Engineer: The target is a polymerase nucleotidyl transferase domain-containing protein from Planctomycetota.

Target sequence: MPTLRGMGVLRIGVFGSRARGAGRVDSDVDVLVEFEAHRDLLDLVAVKQHLESVLGLPVDVTTPSGLRDSDRPAILRDLRYAA

Starting antibody Fv, numbered sequentially along each chain: VH: QVQLVQSGAEVKKPGSSVKVSCKASGGTIEKDGIGWVRQAPGQGLEWVGSVFAFFEVTNYARKFQGRVTITADKSSNIAYMELTSLRFEDTAVYYCARIPVDILDDGRPGVGKGMDVWGQGTTVTVSS VL: QSALTQPPSASGSPGQSVTISCTGTYNYLGDGRSVSWYQQHAGKVPKLMIFEDSKRPSGVPDRFSGSKSGNTASLTVSGLQAEDEADYYCSSGPNAKNGPVFGGGTKLTVL

Structure prediction before any mutation:
């Protein structure tokens, strides 16, 4: 089975209401994923599906290029990367 | 080797609460999930819930929703399961177990979605 | 009633093969959910034998094998040995919609 690194993930972080401690038990999980070069939407869907099959909740996968400029400061403030 | 050591046996009265601890050694609970499974005397295994500390995610089996709280203290490397409004049928052995999550790991193949390391179990007896 | 149905018991003689079934609906055995199998000797903690439908953790002999087809998962124990006498539980892992579940368990007796 592929790992996150095998799916092209370089870094993963959590943000949004759960990262602030304000999320509901059933809230979606917001993650920011930095992919290696030449990865596409299929790779993003693979990461989403993998995380959902572990966590048991819907997962919203976002990339740095997918962030709106207006949202970027708040998201980056909340963002917590995996060590 | 990761090991999970649970708190000792508890005898509780109906209507009270119990909080079972699960301390990890030889690894950290932040990167993996901790699942909770119970087994009543002579019965099968029953999922209670889980916590995934990095993701700030908890999952509870519907049967326990509203009565269970599962938490993790990353600094002490201890997970907790608290069950309230105890009933006689809550008498069981409560296990914690590691659920491996592949978060930028050390290159080892994960056992993904399986509970690969188990605590010794904590017997909770609900008796009047 | 468990969402995953296992036979309550199974038996075989030493050296034979025994297959334990685990049956559920698409919501429990399909839809991206993976299957695990656990062995539990009397008075002991459960041990993971199979994960992700058919994979063995390090240290589990290859005479234990798992498979999934349609709405049925199977654990096969070949070359049956006395120490295989135990309870066996299937488990369906979570997906975006639902958390994990366990089957009711199968008591395997070695004759």

Analyst: All structures and binding effects here come from computer predictions, not laboratory measurements.

Engineer: Rate heavy-chain L104->R with light-chain A96->G.

Analyst: Very harmful to predicted binding. Heavy-chain L104, in CDR-H3, rests against target L10, R11 and I12, and light-chain A96 against target E52 and P58. The variant has no reliable placement. Arginine may suit that partly greasy patch poorly.

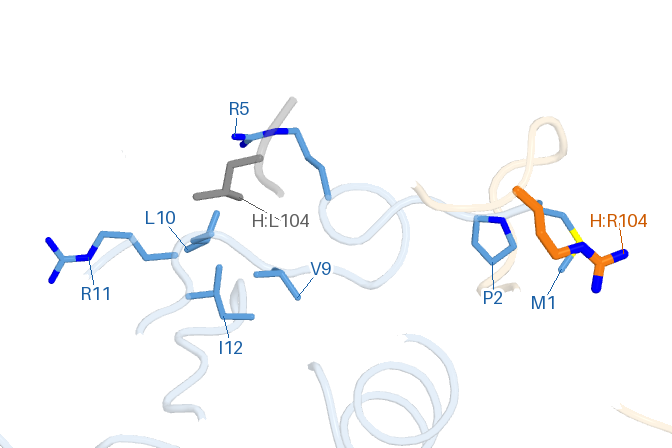
Heavy-chain L104->R on the earlier pose near target L10, R11 and I12, with the old side chain gray, the new orange and the target blue. Here and below, any dashes link polar atoms that lie close in one sampled model; the text counts only contacts that most of the models share.

Engineer: Suppose we make heavy-chain N59->L and light-chain P94->R. An upgrade?

Analyst: No, a large predicted downgrade, with no dependable pose. Leucine cannot replace heavy-chain N59's hydrogen bond to the target L55 backbone, and arginine puts a long, charged group where light-chain P94 meets target V54 and G56.

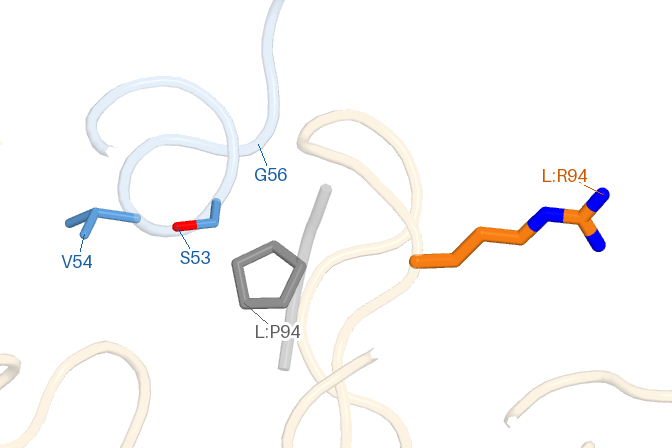
Light-chain P94->R on the earlier pose, near target V54 and G56.

Engineer: Tell me what heavy-chain F55->Y and V57->P, plus light-chain E52->W, do to affinity.

Analyst: They lower predicted affinity sharply, leaving the pose uncertain. Heavy-chain F55, in CDR-H2, sits among target V29, V31, L51 and L55, where a hydroxyl may lack a partner. The other swaps alter contacts with target R18, L57 and M1, so blame is unclear.

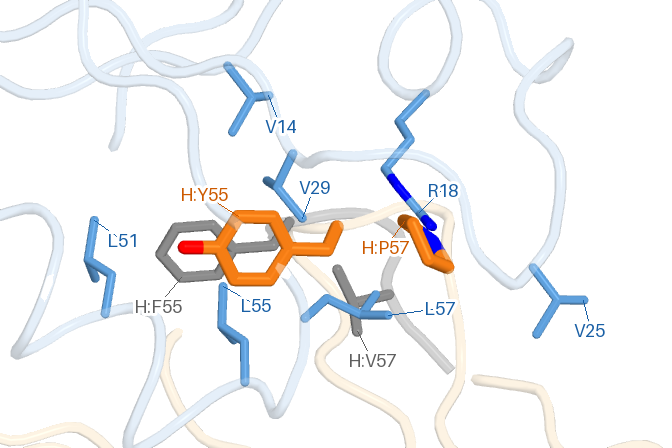
Heavy-chain F55->Y and V57->P on the earlier pose, near target R18, V29, L55 and L57.

Engineer: Describe heavy-chain E30->L, E56->N and N59->F.

Analyst: Decline, predicted to be steep. No credible pose emerges. The swaps remove heavy-chain E56's salt bridge to target R80, a second acid grazing that arginine, and heavy-chain N59's hydrogen bond.

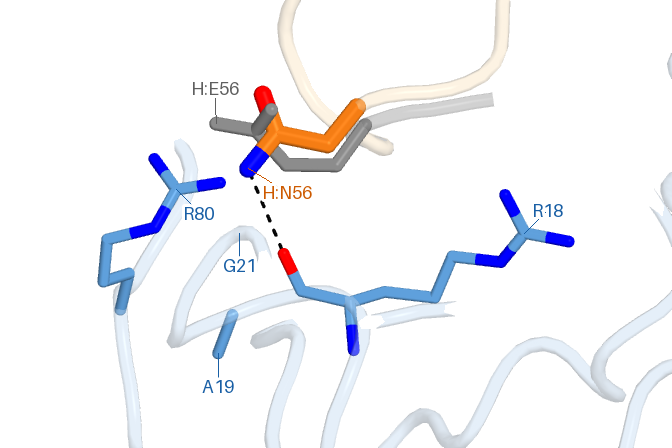
Heavy-chain E56->N, with target R18 and R80.

Engineer: Should heavy-chain I29->D with A53->P be avoided?

Analyst: Yes, predicted binding drops and the pose is unsettled. Neither original residue steadily touches the target, so contacts don't explain it. The charge or proline might distort CDR-H1 or CDR-H2.

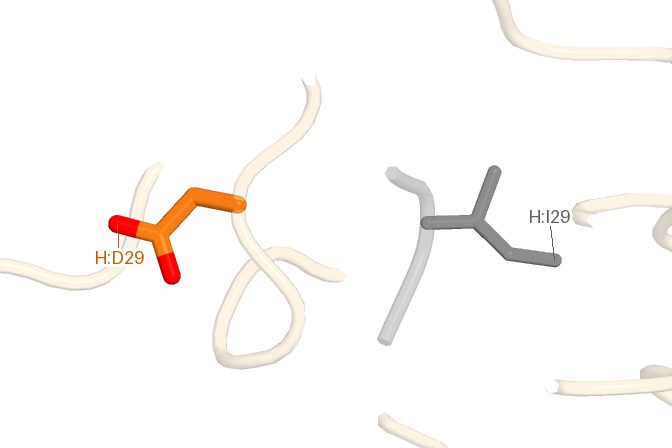
Heavy-chain I29->D on the earlier pose, with no target residue close enough to draw.

Engineer: Does heavy-chain I99->T with R108->Y reduce binding?

Analyst: No, predicted binding increases, making this the running best. Neither CDR-H3 position had a steady contact. Now heavy-chain Y108 lies against target M1 and V54 and hydrogen-bonds to the latter's backbone, plausibly suiting a greasy edge, though heavy-chain T99 may help indirectly. The pose shifts: heavy-chain E30 forms a salt bridge with target R80 and heavy-chain I103 reaches target A82, while some CDR-H2 contacts go.

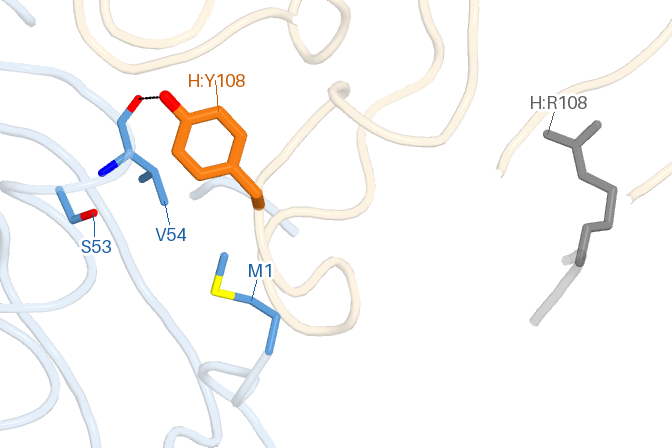
Heavy-chain R108->Y in the new pose, with target M1, S53 and V54.

Engineer: How do heavy-chain F54->A, D105->Y and G107->Y rate?

Analyst: Strongly harmful in the prediction, with no trustworthy pose. Alanine removes the ring lying against target V14, R80, Y81 and A82. Heavy-chain D105's salt bridge to target R5 goes too, and tyrosine may crowd the backbone hydrogen bond from heavy-chain G107 to target H50.

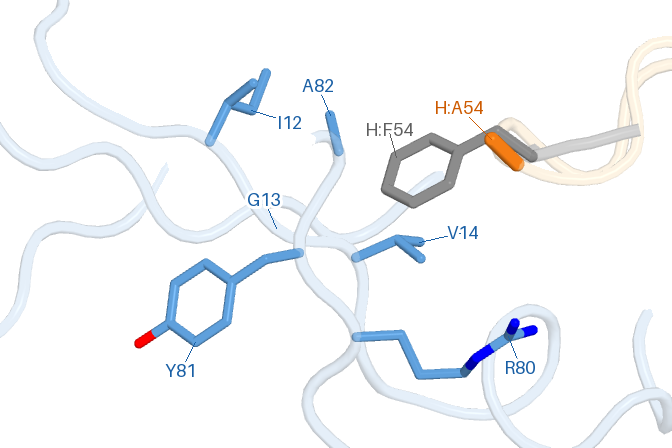
Heavy-chain F54->A on the earlier pose, near target V14, Y81 and A82.

Engineer: Would heavy-chain E30->N, F55->Y and D105->F be an upgrade?

Analyst: No, a major predicted downgrade, without a clear placement. The acids pairing with target R80 and R5 both disappear, and a hydroxyl again enters the nonpolar patch at target V14, V29 and L55.

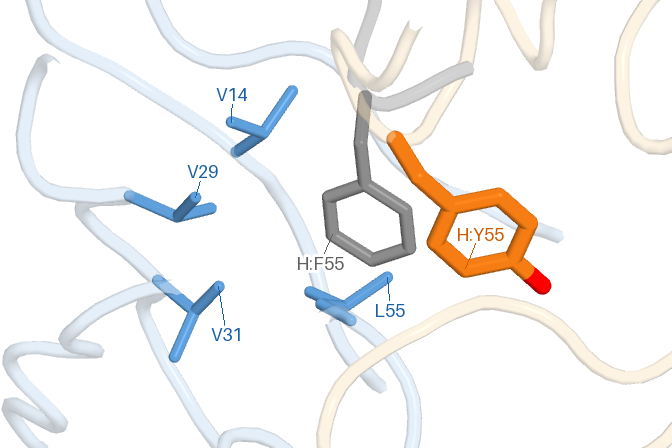
Heavy-chain F55->Y on the earlier pose, near target V14, V29 and L55.

Engineer: What do heavy-chain K31->Y and L104->R, plus light-chain K97->W, do to affinity?

Analyst: They greatly lower modelled affinity, and no pose is convincing. In the running best, heavy-chain L104 nestles against target L4, R5 and V9, with backbone hydrogen bonds to the first two. Arginine could be repelled by target R5, though bulky rings also arrive near target A82 and G56.

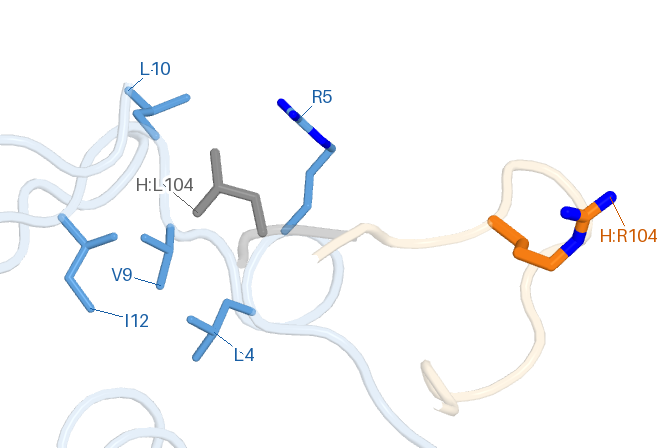
Heavy-chain L104->R on the earlier pose, near target L4, R5 and V9.

Engineer: A verdict on heavy-chain F52->V with I103->L?

Analyst: Decline, as predicted against the running best. Heavy-chain V52 loses the ring's contact with target L55, and heavy-chain L103 keeps target A82 but loses I12. Both remain hydrophobic, suggesting that reach and shape matter.

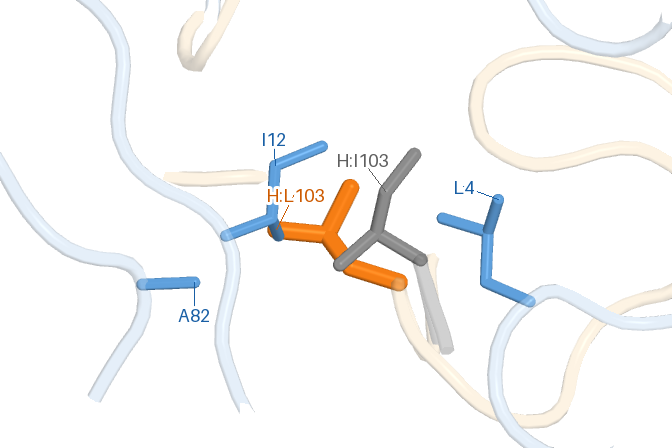
Heavy-chain I103->L, with target I12 and A82.

Engineer: Should we avoid heavy-chain F52->Y with D106->P?

Analyst: Yes, predicted binding falls a long way and the pose becomes unreliable. Tyrosine adds polarity by target L55. Heavy-chain D106 only brushes target T3, but proline could bend the neighbouring stretch of CDR-H3.

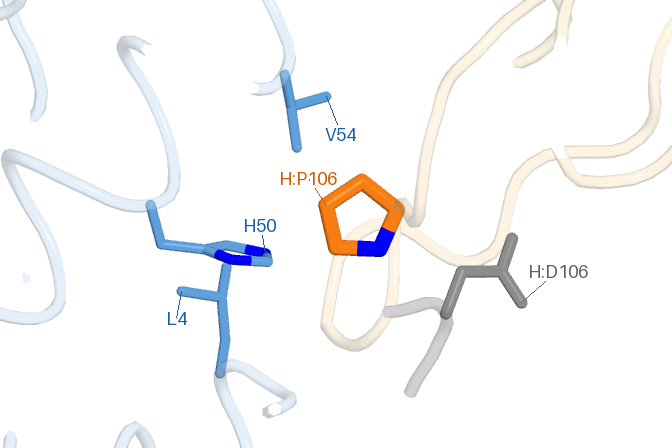
Heavy-chain D106->P, with target L4, H50 and V54.

Engineer: Do heavy-chain E56->W and L104->W reduce binding?

Analyst: Yes, the prediction shows a reduction. Heavy-chain W56 keeps the backbone hydrogen bond to target R18 and spreads onto A19 and G21. Heavy-chain W104 reaches target R11, I12 and A83 but loses the backbone pairing with target L4 and R5. Heavy-chain F55 also leaves target V29. The added bulk seems to cost a close fit.

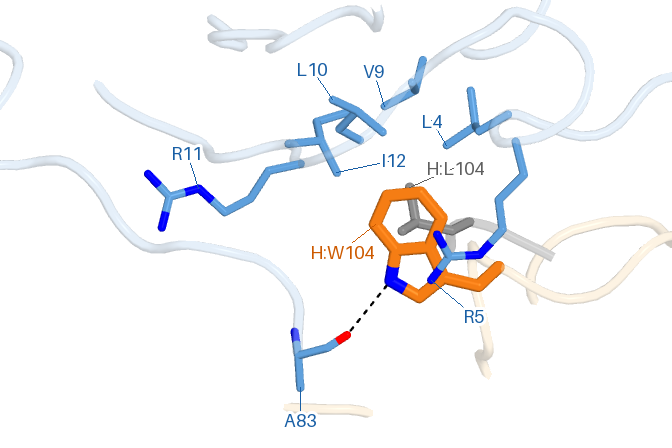
Heavy-chain L104->W, with target L4, R5, I12 and A83.

Engineer: Rate heavy-chain K31->S, G107->D and V111->E.

Analyst: Beneficial by prediction, so all three join the running best. Heavy-chain S31 gives up target A82, and heavy-chain D107 touches target M1 in place of glycine's bond to target H50. Heavy-chain E111 has no steady contact, while heavy-chain F55 regains target V31. A more negative binder may suit the target's nearby arginines, but no swap is isolated.

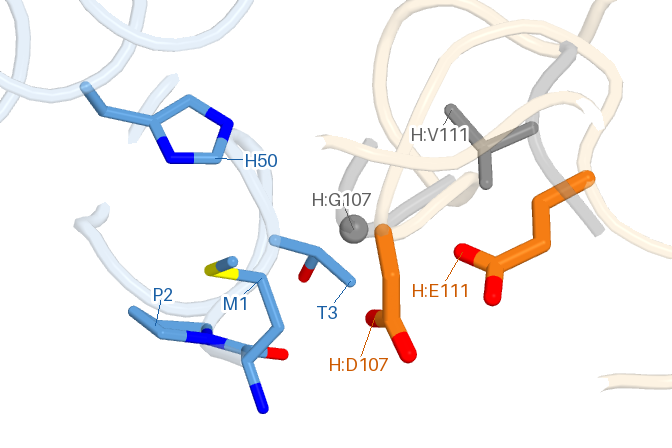
Heavy-chain G107->D and V111->E, with target M1, T3 and H50.

Engineer: Suppose we use heavy-chain F55->P and L104->I. An upgrade?

Analyst: No, a severe predicted downgrade with no firm pose. Proline removes the ring from target V29, V31 and L55 and may disturb the backbone bond to target R18. Isoleucine branches nearer the backbone than leucine, possibly hindering the pairing with target L4 and R5.

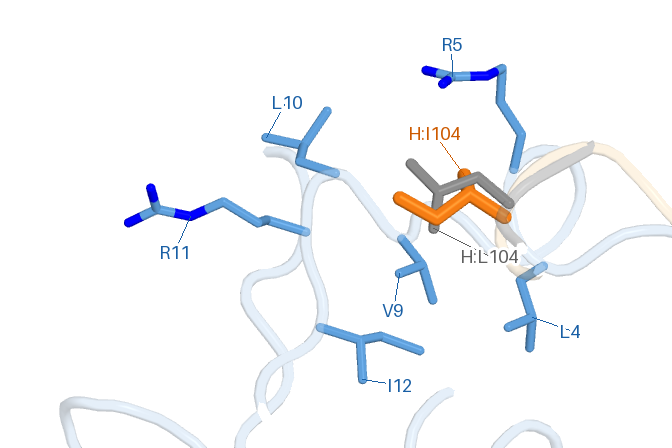
Heavy-chain L104->I, with target L4, R5 and V9.

Engineer: Tell me how heavy-chain F54->M, L104->S and D107->E affect affinity.

Analyst: They lower predicted affinity substantially. Heavy-chain M54 keeps only target A82 from the ring's broad footprint, heavy-chain S104 merely skims target P2 and T3, and heavy-chain E107 loses target M1. The binder shifts, pulling heavy-chain F55 off target V29 and V31. New contacts, including a salt bridge to target R80, apparently cannot compensate.

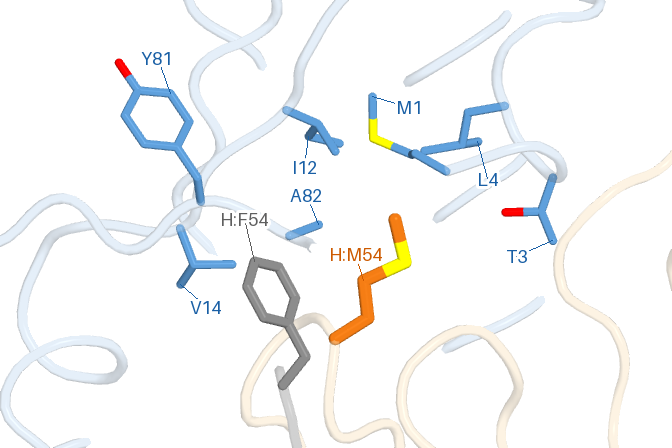
Heavy-chain F54->M, with target V14, Y81 and A82.

Engineer: Sum up heavy-chain E56->D with I103->E.

Analyst: A large predicted decline, with no secure placement. Aspartate keeps the charge but might alter the backbone geometry at target R18. Glutamate puts a charge against nonpolar target A82, which may be costly to bury.

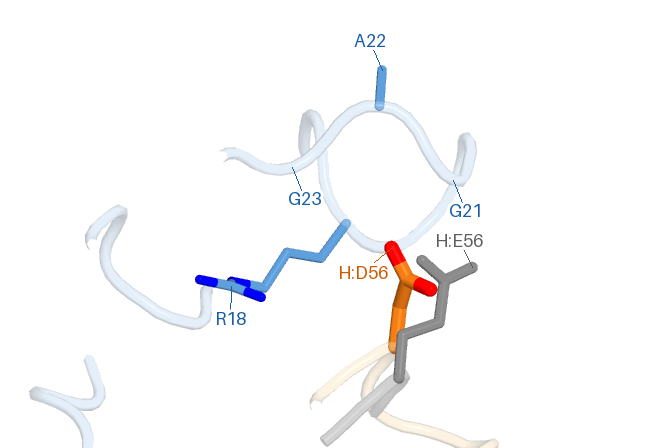
Heavy-chain E56->D, with target R18 and G21.

Engineer: Should heavy-chain T58->A with light-chain G99->P be avoided?

Analyst: No, it boosts predicted binding and becomes the running best. Neither position steadily contacts the target before or after, so any explanation is indirect. Proline may stiffen CDR-L3, and heavy-chain K74 no longer sits close to the like charge of target R80.

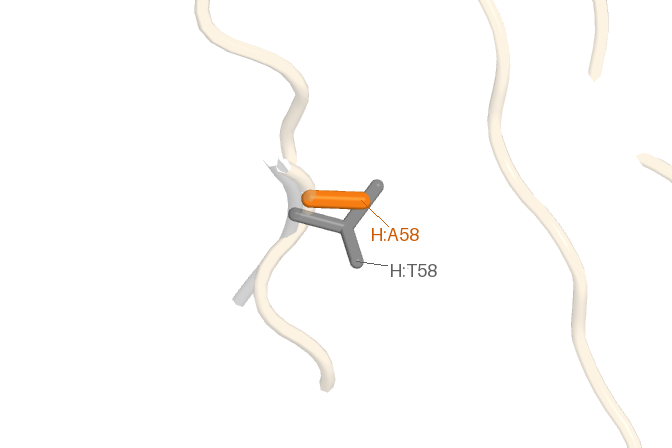
Heavy-chain T58->A, with no target residue close enough to draw.

Engineer: Which design is best overall?

Analyst: That one, carrying heavy-chain K31->S, T58->A, I99->T, G107->D, R108->Y and V111->E, plus light-chain G99->P. It is predicted to bind far better than the start, with a confidently modelled interface.

Final sequence: VH: QVQLVQSGAEVKKPGSSVKVSCKASGGTIESDGIGWVRQAPGQGLEWVGSVFAFFEVANYARKFQGRVTITADKSSNIAYMELTSLRFEDTAVYYCARTPVDILDDDYPGEGKGMDVWGQGTTVTVSS VL: QSALTQPPSASGSPGQSVTISCTGTYNYLGDGRSVSWYQQHAGKVPKLMIFEDSKRPSGVPDRFSGSKSGNTASLTVSGLQAEDEADYYCSSGPNAKNPPVFGGGTKLTVL

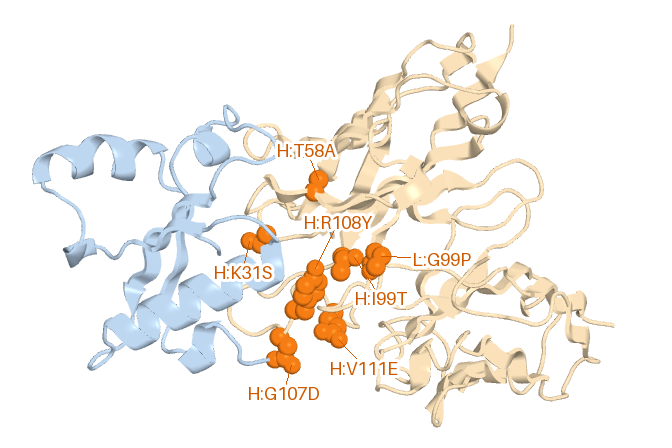
The final complex, with the target pale blue, the binder pale orange and side chains differing from the start as orange spheres.

Engineer: What does this target want from a binder?

Analyst: The predictions favor hydrophobic contacts, mainly from CDR-H2 and CDR-H3. Keep phenylalanine at heavy-chain 52 against target L55, at heavy-chain 54 against target G13, V14, Y81 and A82, and at heavy-chain 55 against target I12, V29, V31 and L55. Heavy-chain V57 covers target L55 and L57, heavy-chain I103 meets target A82, and heavy-chain Y108 and P109 cover target V54.

They also favor leucine at heavy-chain 104, fitting target L4, R5 and V9 with backbone hydrogen bonds. Acids at heavy-chain 30 and 105 pair with target R80 and R5, and heavy-chain E56 bonds through its backbone to target R18.

They argue against shrinking those phenylalanines, adding hydroxyls or charges to the greasy contacts, removing the paired acids, or assuming a bigger side chain fits better. Since every variant combines swaps, each single-position preference remains an inference.